The target was a VOC family protein from a Saprospiraceae bacterium.

Target sequence: MHTSSYEIRVNHLEEAEKFYRFILQIKGKRQKGKRYLFKLSELEIYLSERKEGIIGNIFPEIIIAVSHLEYYYARYRALDPRLVIRGMYEIPGQFTTLDPFGNRLVWVQK

Starting minibinder: NRERRRRIRRRRRRFKKVVRKIIKEASSQLEELEKAAAASGDGSEETKEDIEFTRRILRNFKALLEELERLD

All structures and binding outcomes here were computed, not measured.

The first mutant combined R12H and V19L in the binder's helix 1, where R12 grazed target Y89 and V19 grazed target A74. It was predicted to bind more tightly than the starting design and became the baseline. H12 packed against Y89, L19 still only brushed A74, and binder L64 lost its contact with A74. The histidine ring may have suited the tyrosine, but the two effects were not separated.

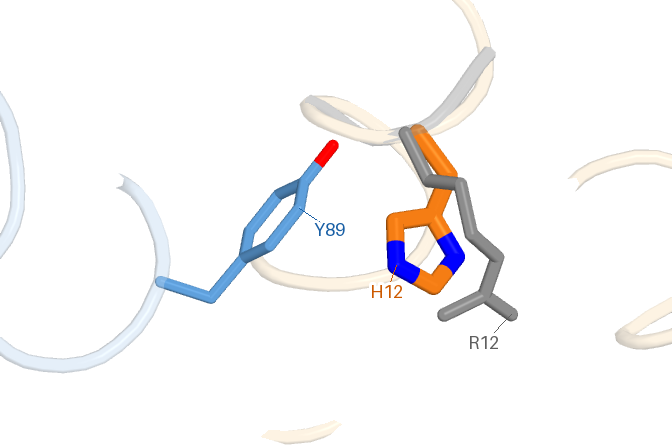
R12H beside target Y89, with the old side chain in gray, the new one in orange and the target in blue. These views use one predicted model apiece and draw its polar contacts as dashes; the text follows the consensus of the predictions, so the two can differ.

R11S and H12V replaced two helix 1 residues that rested on target Y89. In the model, this mutant performed on par with the baseline, which stayed in place. Both smaller side chains still reached Y89, and binder R14 added packing against target E70. Neither the arginine nor the histidine ring appeared essential.

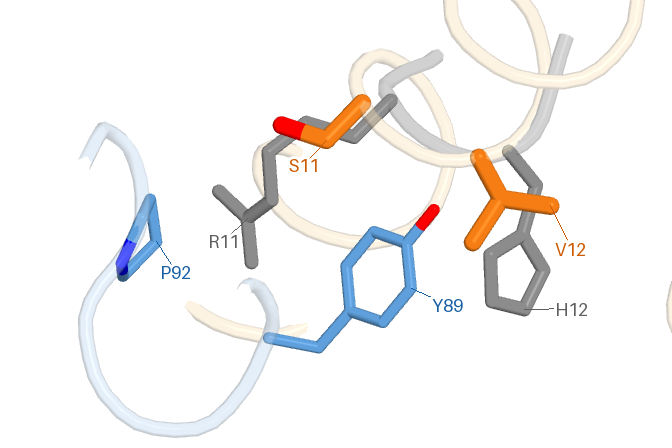
R11S and H12V with target Y89 and P92.

F61Y added a hydroxyl to a helix 2 ring that lay against target A74, R75 and A78. Predicted affinity hardly moved, and F61 was kept. Y61 held A74 and A78 but not R75, suggesting that an aromatic ring over the two alanines supplied most of what this site needed.

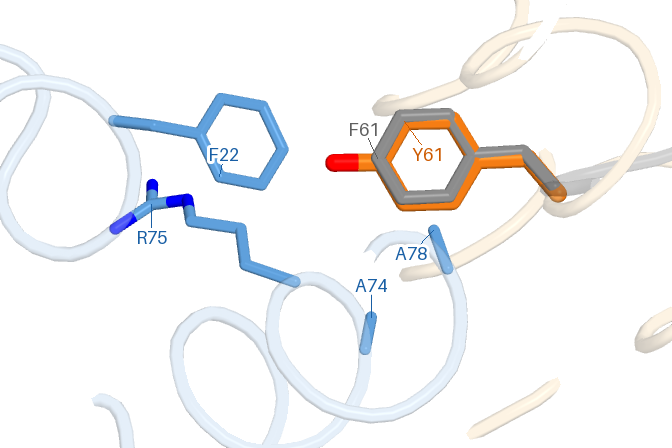
F61Y with target F22, A74, R75 and A78.

F53L removed the helix 2 ring that contacted target F22 and L79. The mutant was modelled as binding far more loosely than the baseline and was dropped. L53 made no lasting contact with the target. Although hydrophobic, leucine probably lacked the reach and flat face needed to meet F22.

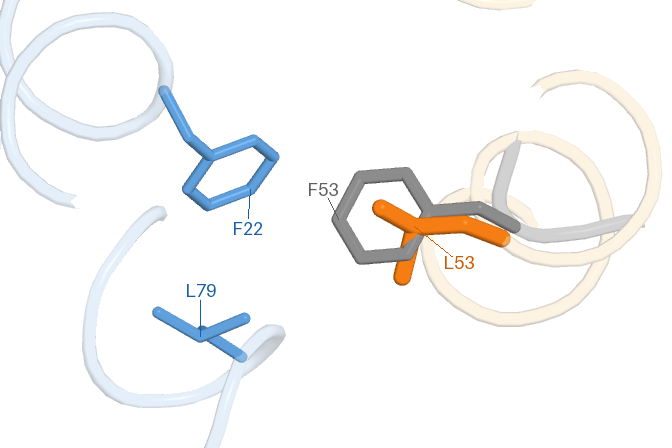
F53L with target F22 and L79.

E25R reversed the charge of a helix 1 residue that hydrogen-bonded to target Y71. The binder's predicted grip was about the same, and the baseline stood. R25 found no steady partner on the target, so the lost hydrogen bond had probably contributed little.

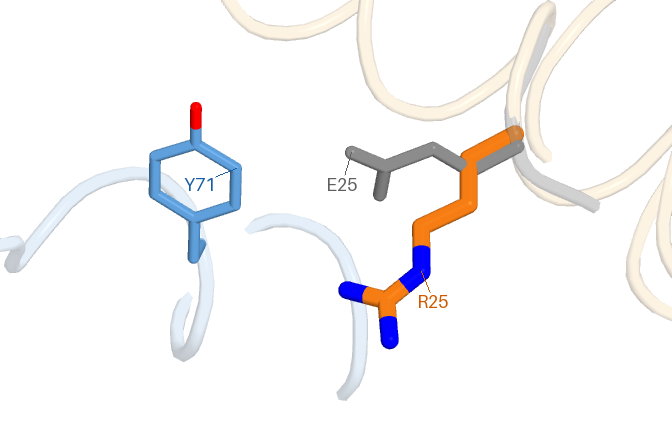
E25R with target Y71.

I22M put a longer, unbranched side chain where helix 1 leaned on target Y71. It ranked about level with the baseline for predicted binding and was not adopted. M22 touched both Y71 and target R75, while new hydrogen bonds joined binder E25 to target Q25 and binder R56 to the backbone of target L79. The structure did not explain why these additions brought no gain.

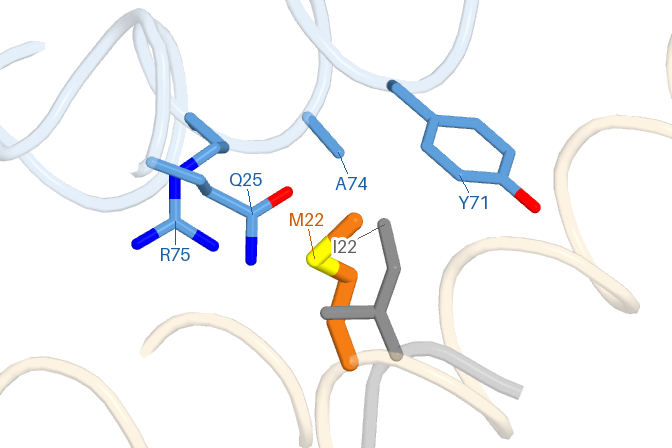
I22M with target Q25, Y71, A74 and R75.

F53M and F61N replaced both helix 2 phenylalanines, the first on target F22 and L79 and the second on target A74, R75 and A78. Binding was expected to be far weaker than the baseline's, and the pair was discarded. The binder could not be placed reliably on the target, so no new contacts could be read. Losing both rings plausibly left helix 2 without an anchor.

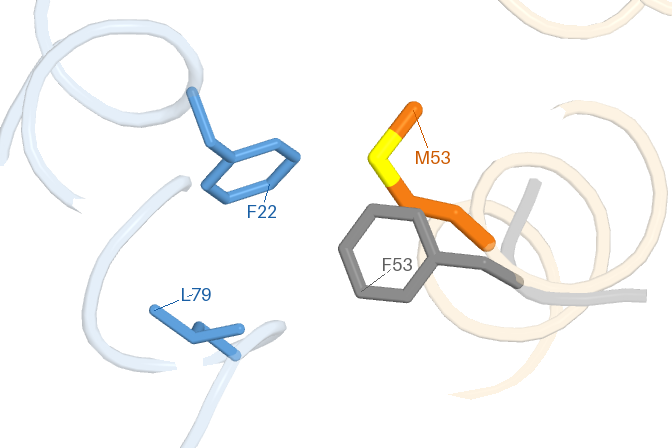
F53M with target F22 and L79, the mutant overlaid on the baseline's pose.

R11L and F15W came together in helix 1, where R11 touched target Y89 and F15 sat among target E70, Y73, A74 and M88. The mutant performed worse than the baseline in the prediction and was set aside. L11 reached E70, M88 and Y89, while W15 exchanged M88 for target R77. Binder I8 gained packing and H12 a hydrogen bond with Y89, but binder E67 lost its salt bridge to R77. The bulkier tryptophan may have fitted poorly, though it was not tested alone.

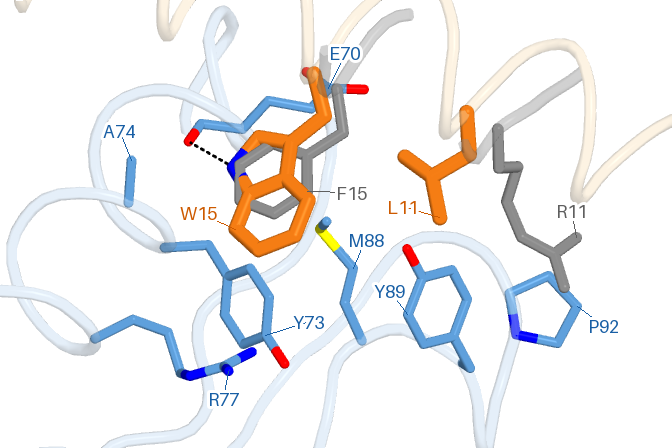
R11L and F15W with target E70, Y73, A74, R77, M88 and Y89.

I57M altered a helix 2 residue nestled against target F22, A78 and L79. Computed affinity stayed roughly where it was, so I57 remained. M57 kept the same partners, and target Y89 gained a backbone hydrogen bond with binder R11 and packing from binder F15. Either hydrophobic side chain seemed able to fill position 57.

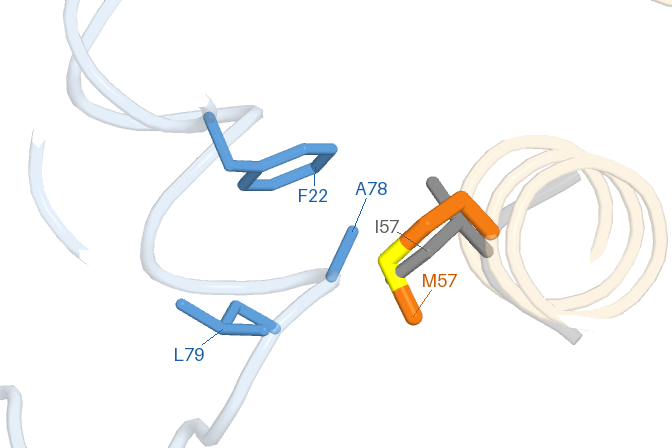
I57M with target F22, A78 and L79.

F61V and L64P changed successive turns of helix 2, where F61 covered target A74, R75 and A78 and L64 met target R77. Predicted binding was much looser than the baseline's, and neither substitution was kept. V61 retained only A78, and P64 scarcely reached R77. The binder's E67 salt bridge disappeared and its helix 1 contacts shifted, with I22 leaving target Y71. Both the missing ring and proline's tendency to disrupt helices could have contributed.

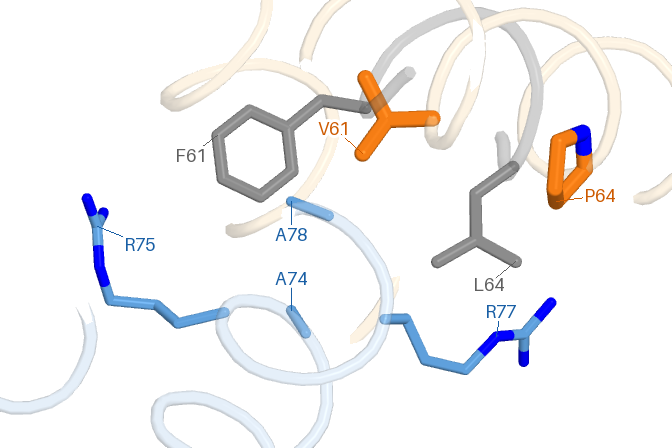
F61V and L64P with target A74, R75, R77 and A78.

L19I moved the branch point of a helix 1 side chain that only skimmed target A74. The modelled grip was worse than the baseline's, so L19 stayed. I19 also skimmed A74, but binder H12 lost target Y89 and binder I57 lost target A78. Isoleucine, like the original valine, branches next to the backbone and suits a helix less well than leucine, so this position may have acted through the binder's own shape.

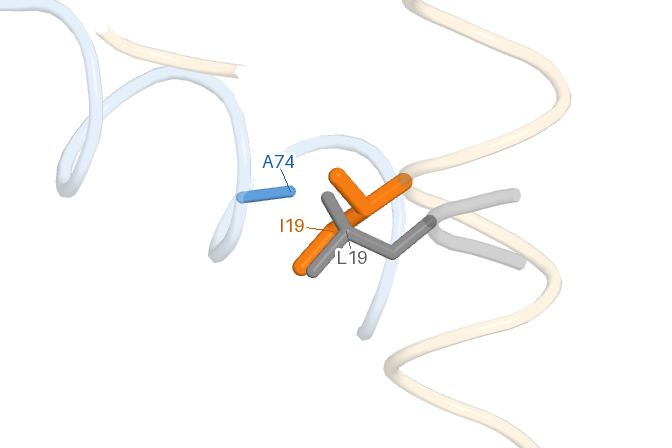
L19I with target A74.

F61L put an aliphatic side chain in place of the ring spanning target A74, R75 and A78. It ranked far below the baseline for predicted binding and was rejected. L61 touched only A78, and the salt bridge from binder E67 to target R77 was lost. Taken with F61Y, this suggested that the shallow surface formed by the alanines needed a broad ring to cover it.

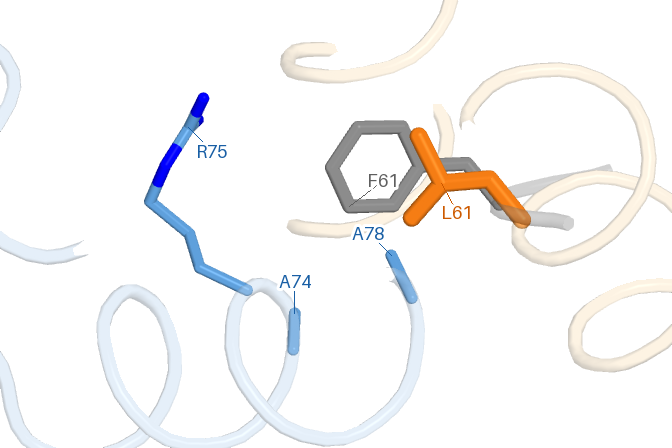
F61L with target A74, R75 and A78.

E67S shortened and neutralized the helix 2 residue that paired with target R77. The mutant was expected to bind about as tightly as the baseline, which was retained. S67 had no persistent target contact. The salt bridge therefore looked dispensable, perhaps because water competes well for exposed charges, and its loss was unlikely to explain the earlier declines.

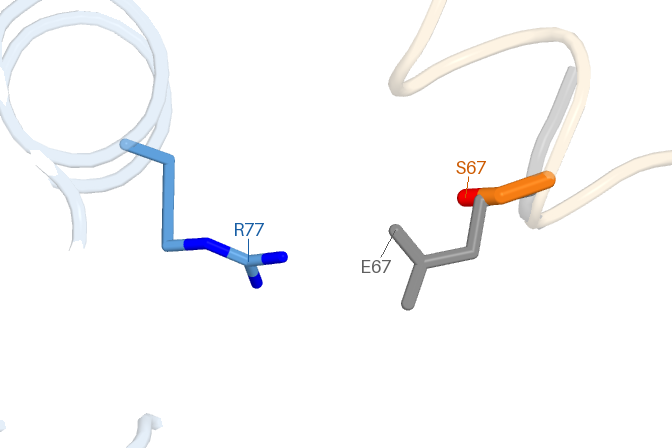
E67S with target R77.

R11E reversed the charge of a helix 1 residue lying against target Y89. Its computed performance matched the baseline's, and it was not carried forward. E11 still packed against Y89, and binder R7 picked up target P92. With arginine, serine and glutamate all tolerated, charge seemed to matter little at position 11.

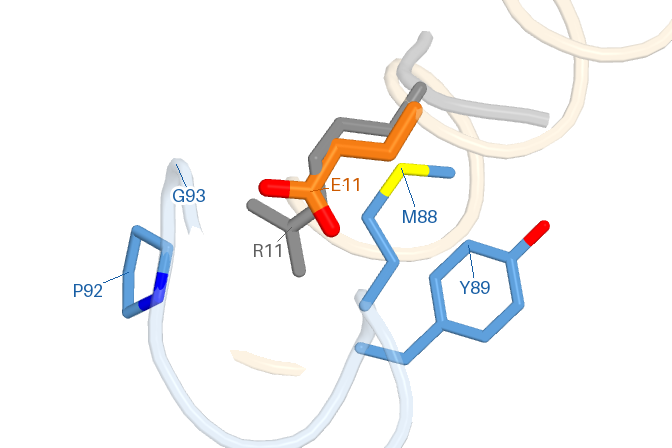
R11E with target M88, Y89, P92 and G93.

F15I and V18W redistributed bulk along helix 1, where F15 contacted target E70, Y73, A74 and M88 and V18 contacted target E70 and Y71. Predicted affinity fell sharply, leaving the baseline unchanged. I15 kept only E70, and W18 lay on Y71 and A74. Binder R11, I22 and F61 lost target Y89, Y71 and R75, respectively, although helix 2 gained contacts elsewhere. An underfilled site at 15, crowding at 18, or both may have shifted the binder.

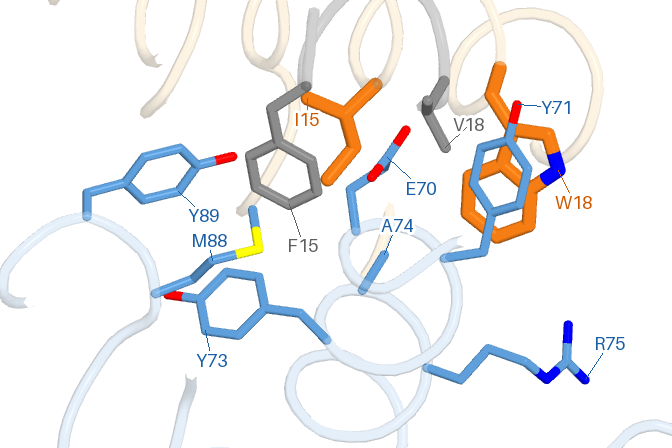
F15I and V18W with target E70, Y71, Y73, A74, R75, M88 and Y89.

F15N placed a small polar residue where the binder's ring had met target E70, Y73, A74 and M88. The mutant was predicted to bind far more loosely than the baseline and was abandoned. No dependable bound arrangement emerged. F15 thus appeared to be an anchor, although asparagine's low helix propensity might have added to the cost.

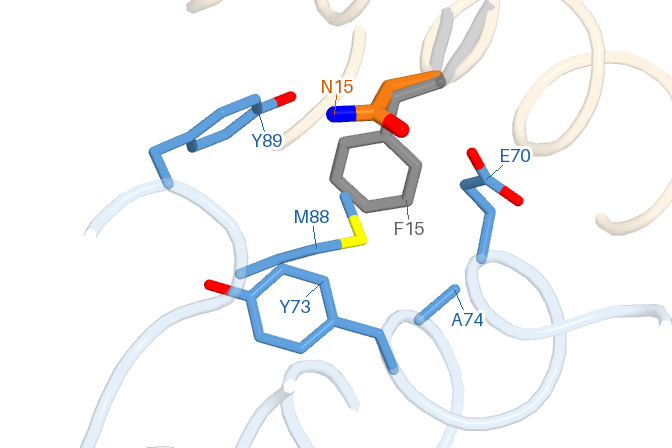
F15N with target E70, Y73, A74, M88 and Y89, the mutant superimposed on the baseline's pose.

F53I and F61Y changed the helix 2 rings that faced target F22 and L79 and target A74, R75 and A78, respectively. The predicted grip was much worse than the baseline's, and both phenylalanines stayed. I53 had no stable hold on the target, while Y61 kept A74 and A78. Since F61Y alone had been neutral, F53I was the likely cause, consistent with F53L.

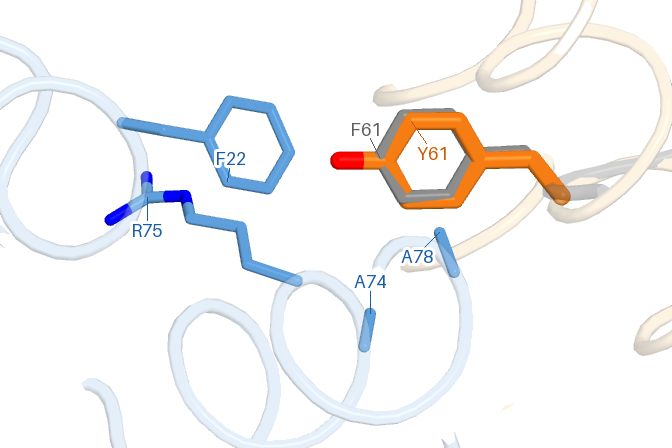
F61Y with target F22, A74, R75 and A78.

R11F introduced a ring in helix 1 where arginine had packed only against target Y89. The mutant ranked higher for predicted binding and became the new baseline. F11 contacted target E70, Y73, M88, Y89 and P92. Binder R4 hydrogen-bonded to the backbone of target E90, binder I8 packed against Y89, and binder H12 hydrogen-bonded to it. Meanwhile, binder F15 gave up E70 and M88, and binder E67 lost its salt bridge. The new ring probably filled a largely nonpolar space between the target's helix and loop that polar residues had left open.

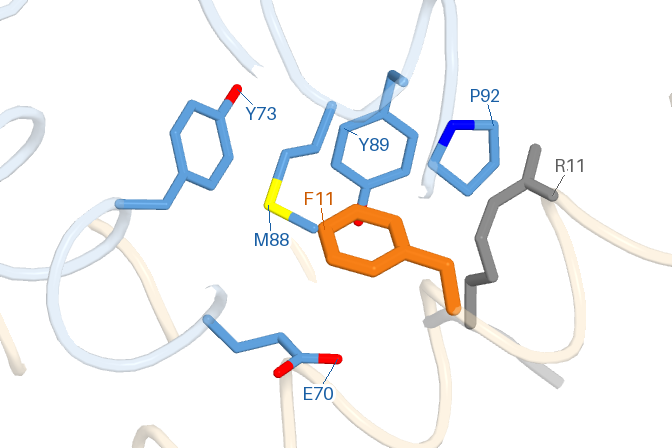
R11F with target E70, Y73, M88, Y89 and P92.

L19V and F61R were made on this baseline, in which L19 lightly touched target A74 and F61 lay across target A74, R75 and A78. Binding was expected to be far weaker, and the mutant was dropped. Its placement was too uncertain to assign contacts. A charge replacing the ring over the alanines was a plausible cause, but the return to valine may also have hurt.

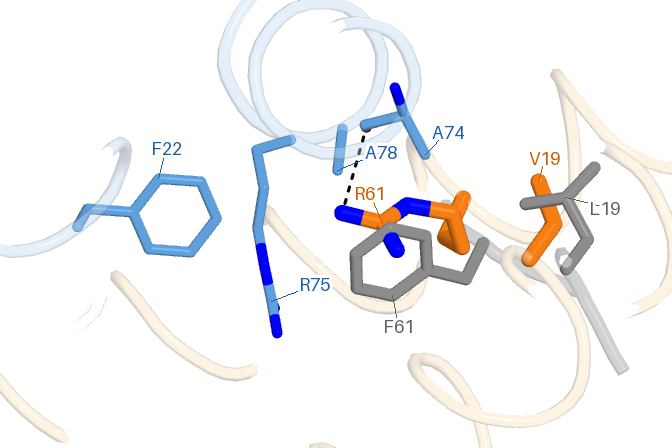
L19V and F61R with target F22, A74, R75 and A78, the mutant overlaid on the baseline's pose.

The best design carried R11F, R12H and V19L. It was predicted to bind better than the starting minibinder, with a confidently modelled interface.

Final sequence: NRERRRRIRRFHRRFKKVLRKIIKEASSQLEELEKAAAASGDGSEETKEDIEFTRRILRNFKALLEELERLD

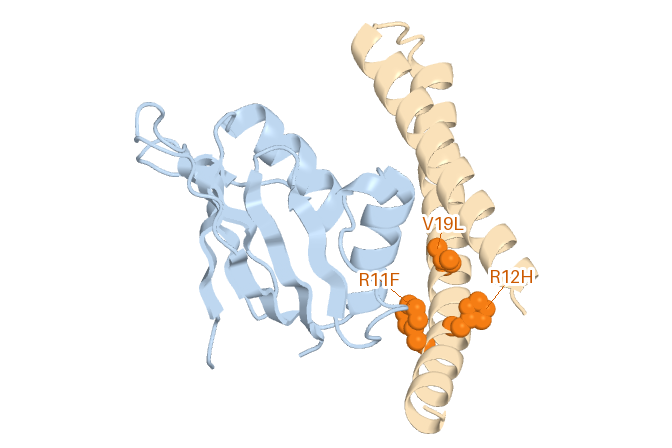
The whole final complex, with the target in pale blue, the binder in pale orange and the side chains that differ from the start as orange spheres.

Overall, the predictions favored aromatic side chains at binder positions 11, 15, 53 and 61. In helix 1, F11 sat between target Y73 and the loop bearing M88, Y89 and P92, while F15 covered target Y73 and A74. In helix 2, F53 met target F22 and L79, and either phenylalanine or tyrosine at 61 covered target A74 and A78. Supporting these, the binder did better with leucine than isoleucine at 19 and accepted isoleucine or methionine at 22 and 57. The separate value of its H12 remained uncertain, and the polar contacts of its E25 and E67 appeared optional. The predictions argued against aliphatic or nonaromatic polar replacements at 15, 53 and 61 and, on the weaker evidence of paired substitutions, against tryptophan at 15 or 18 and proline at 64.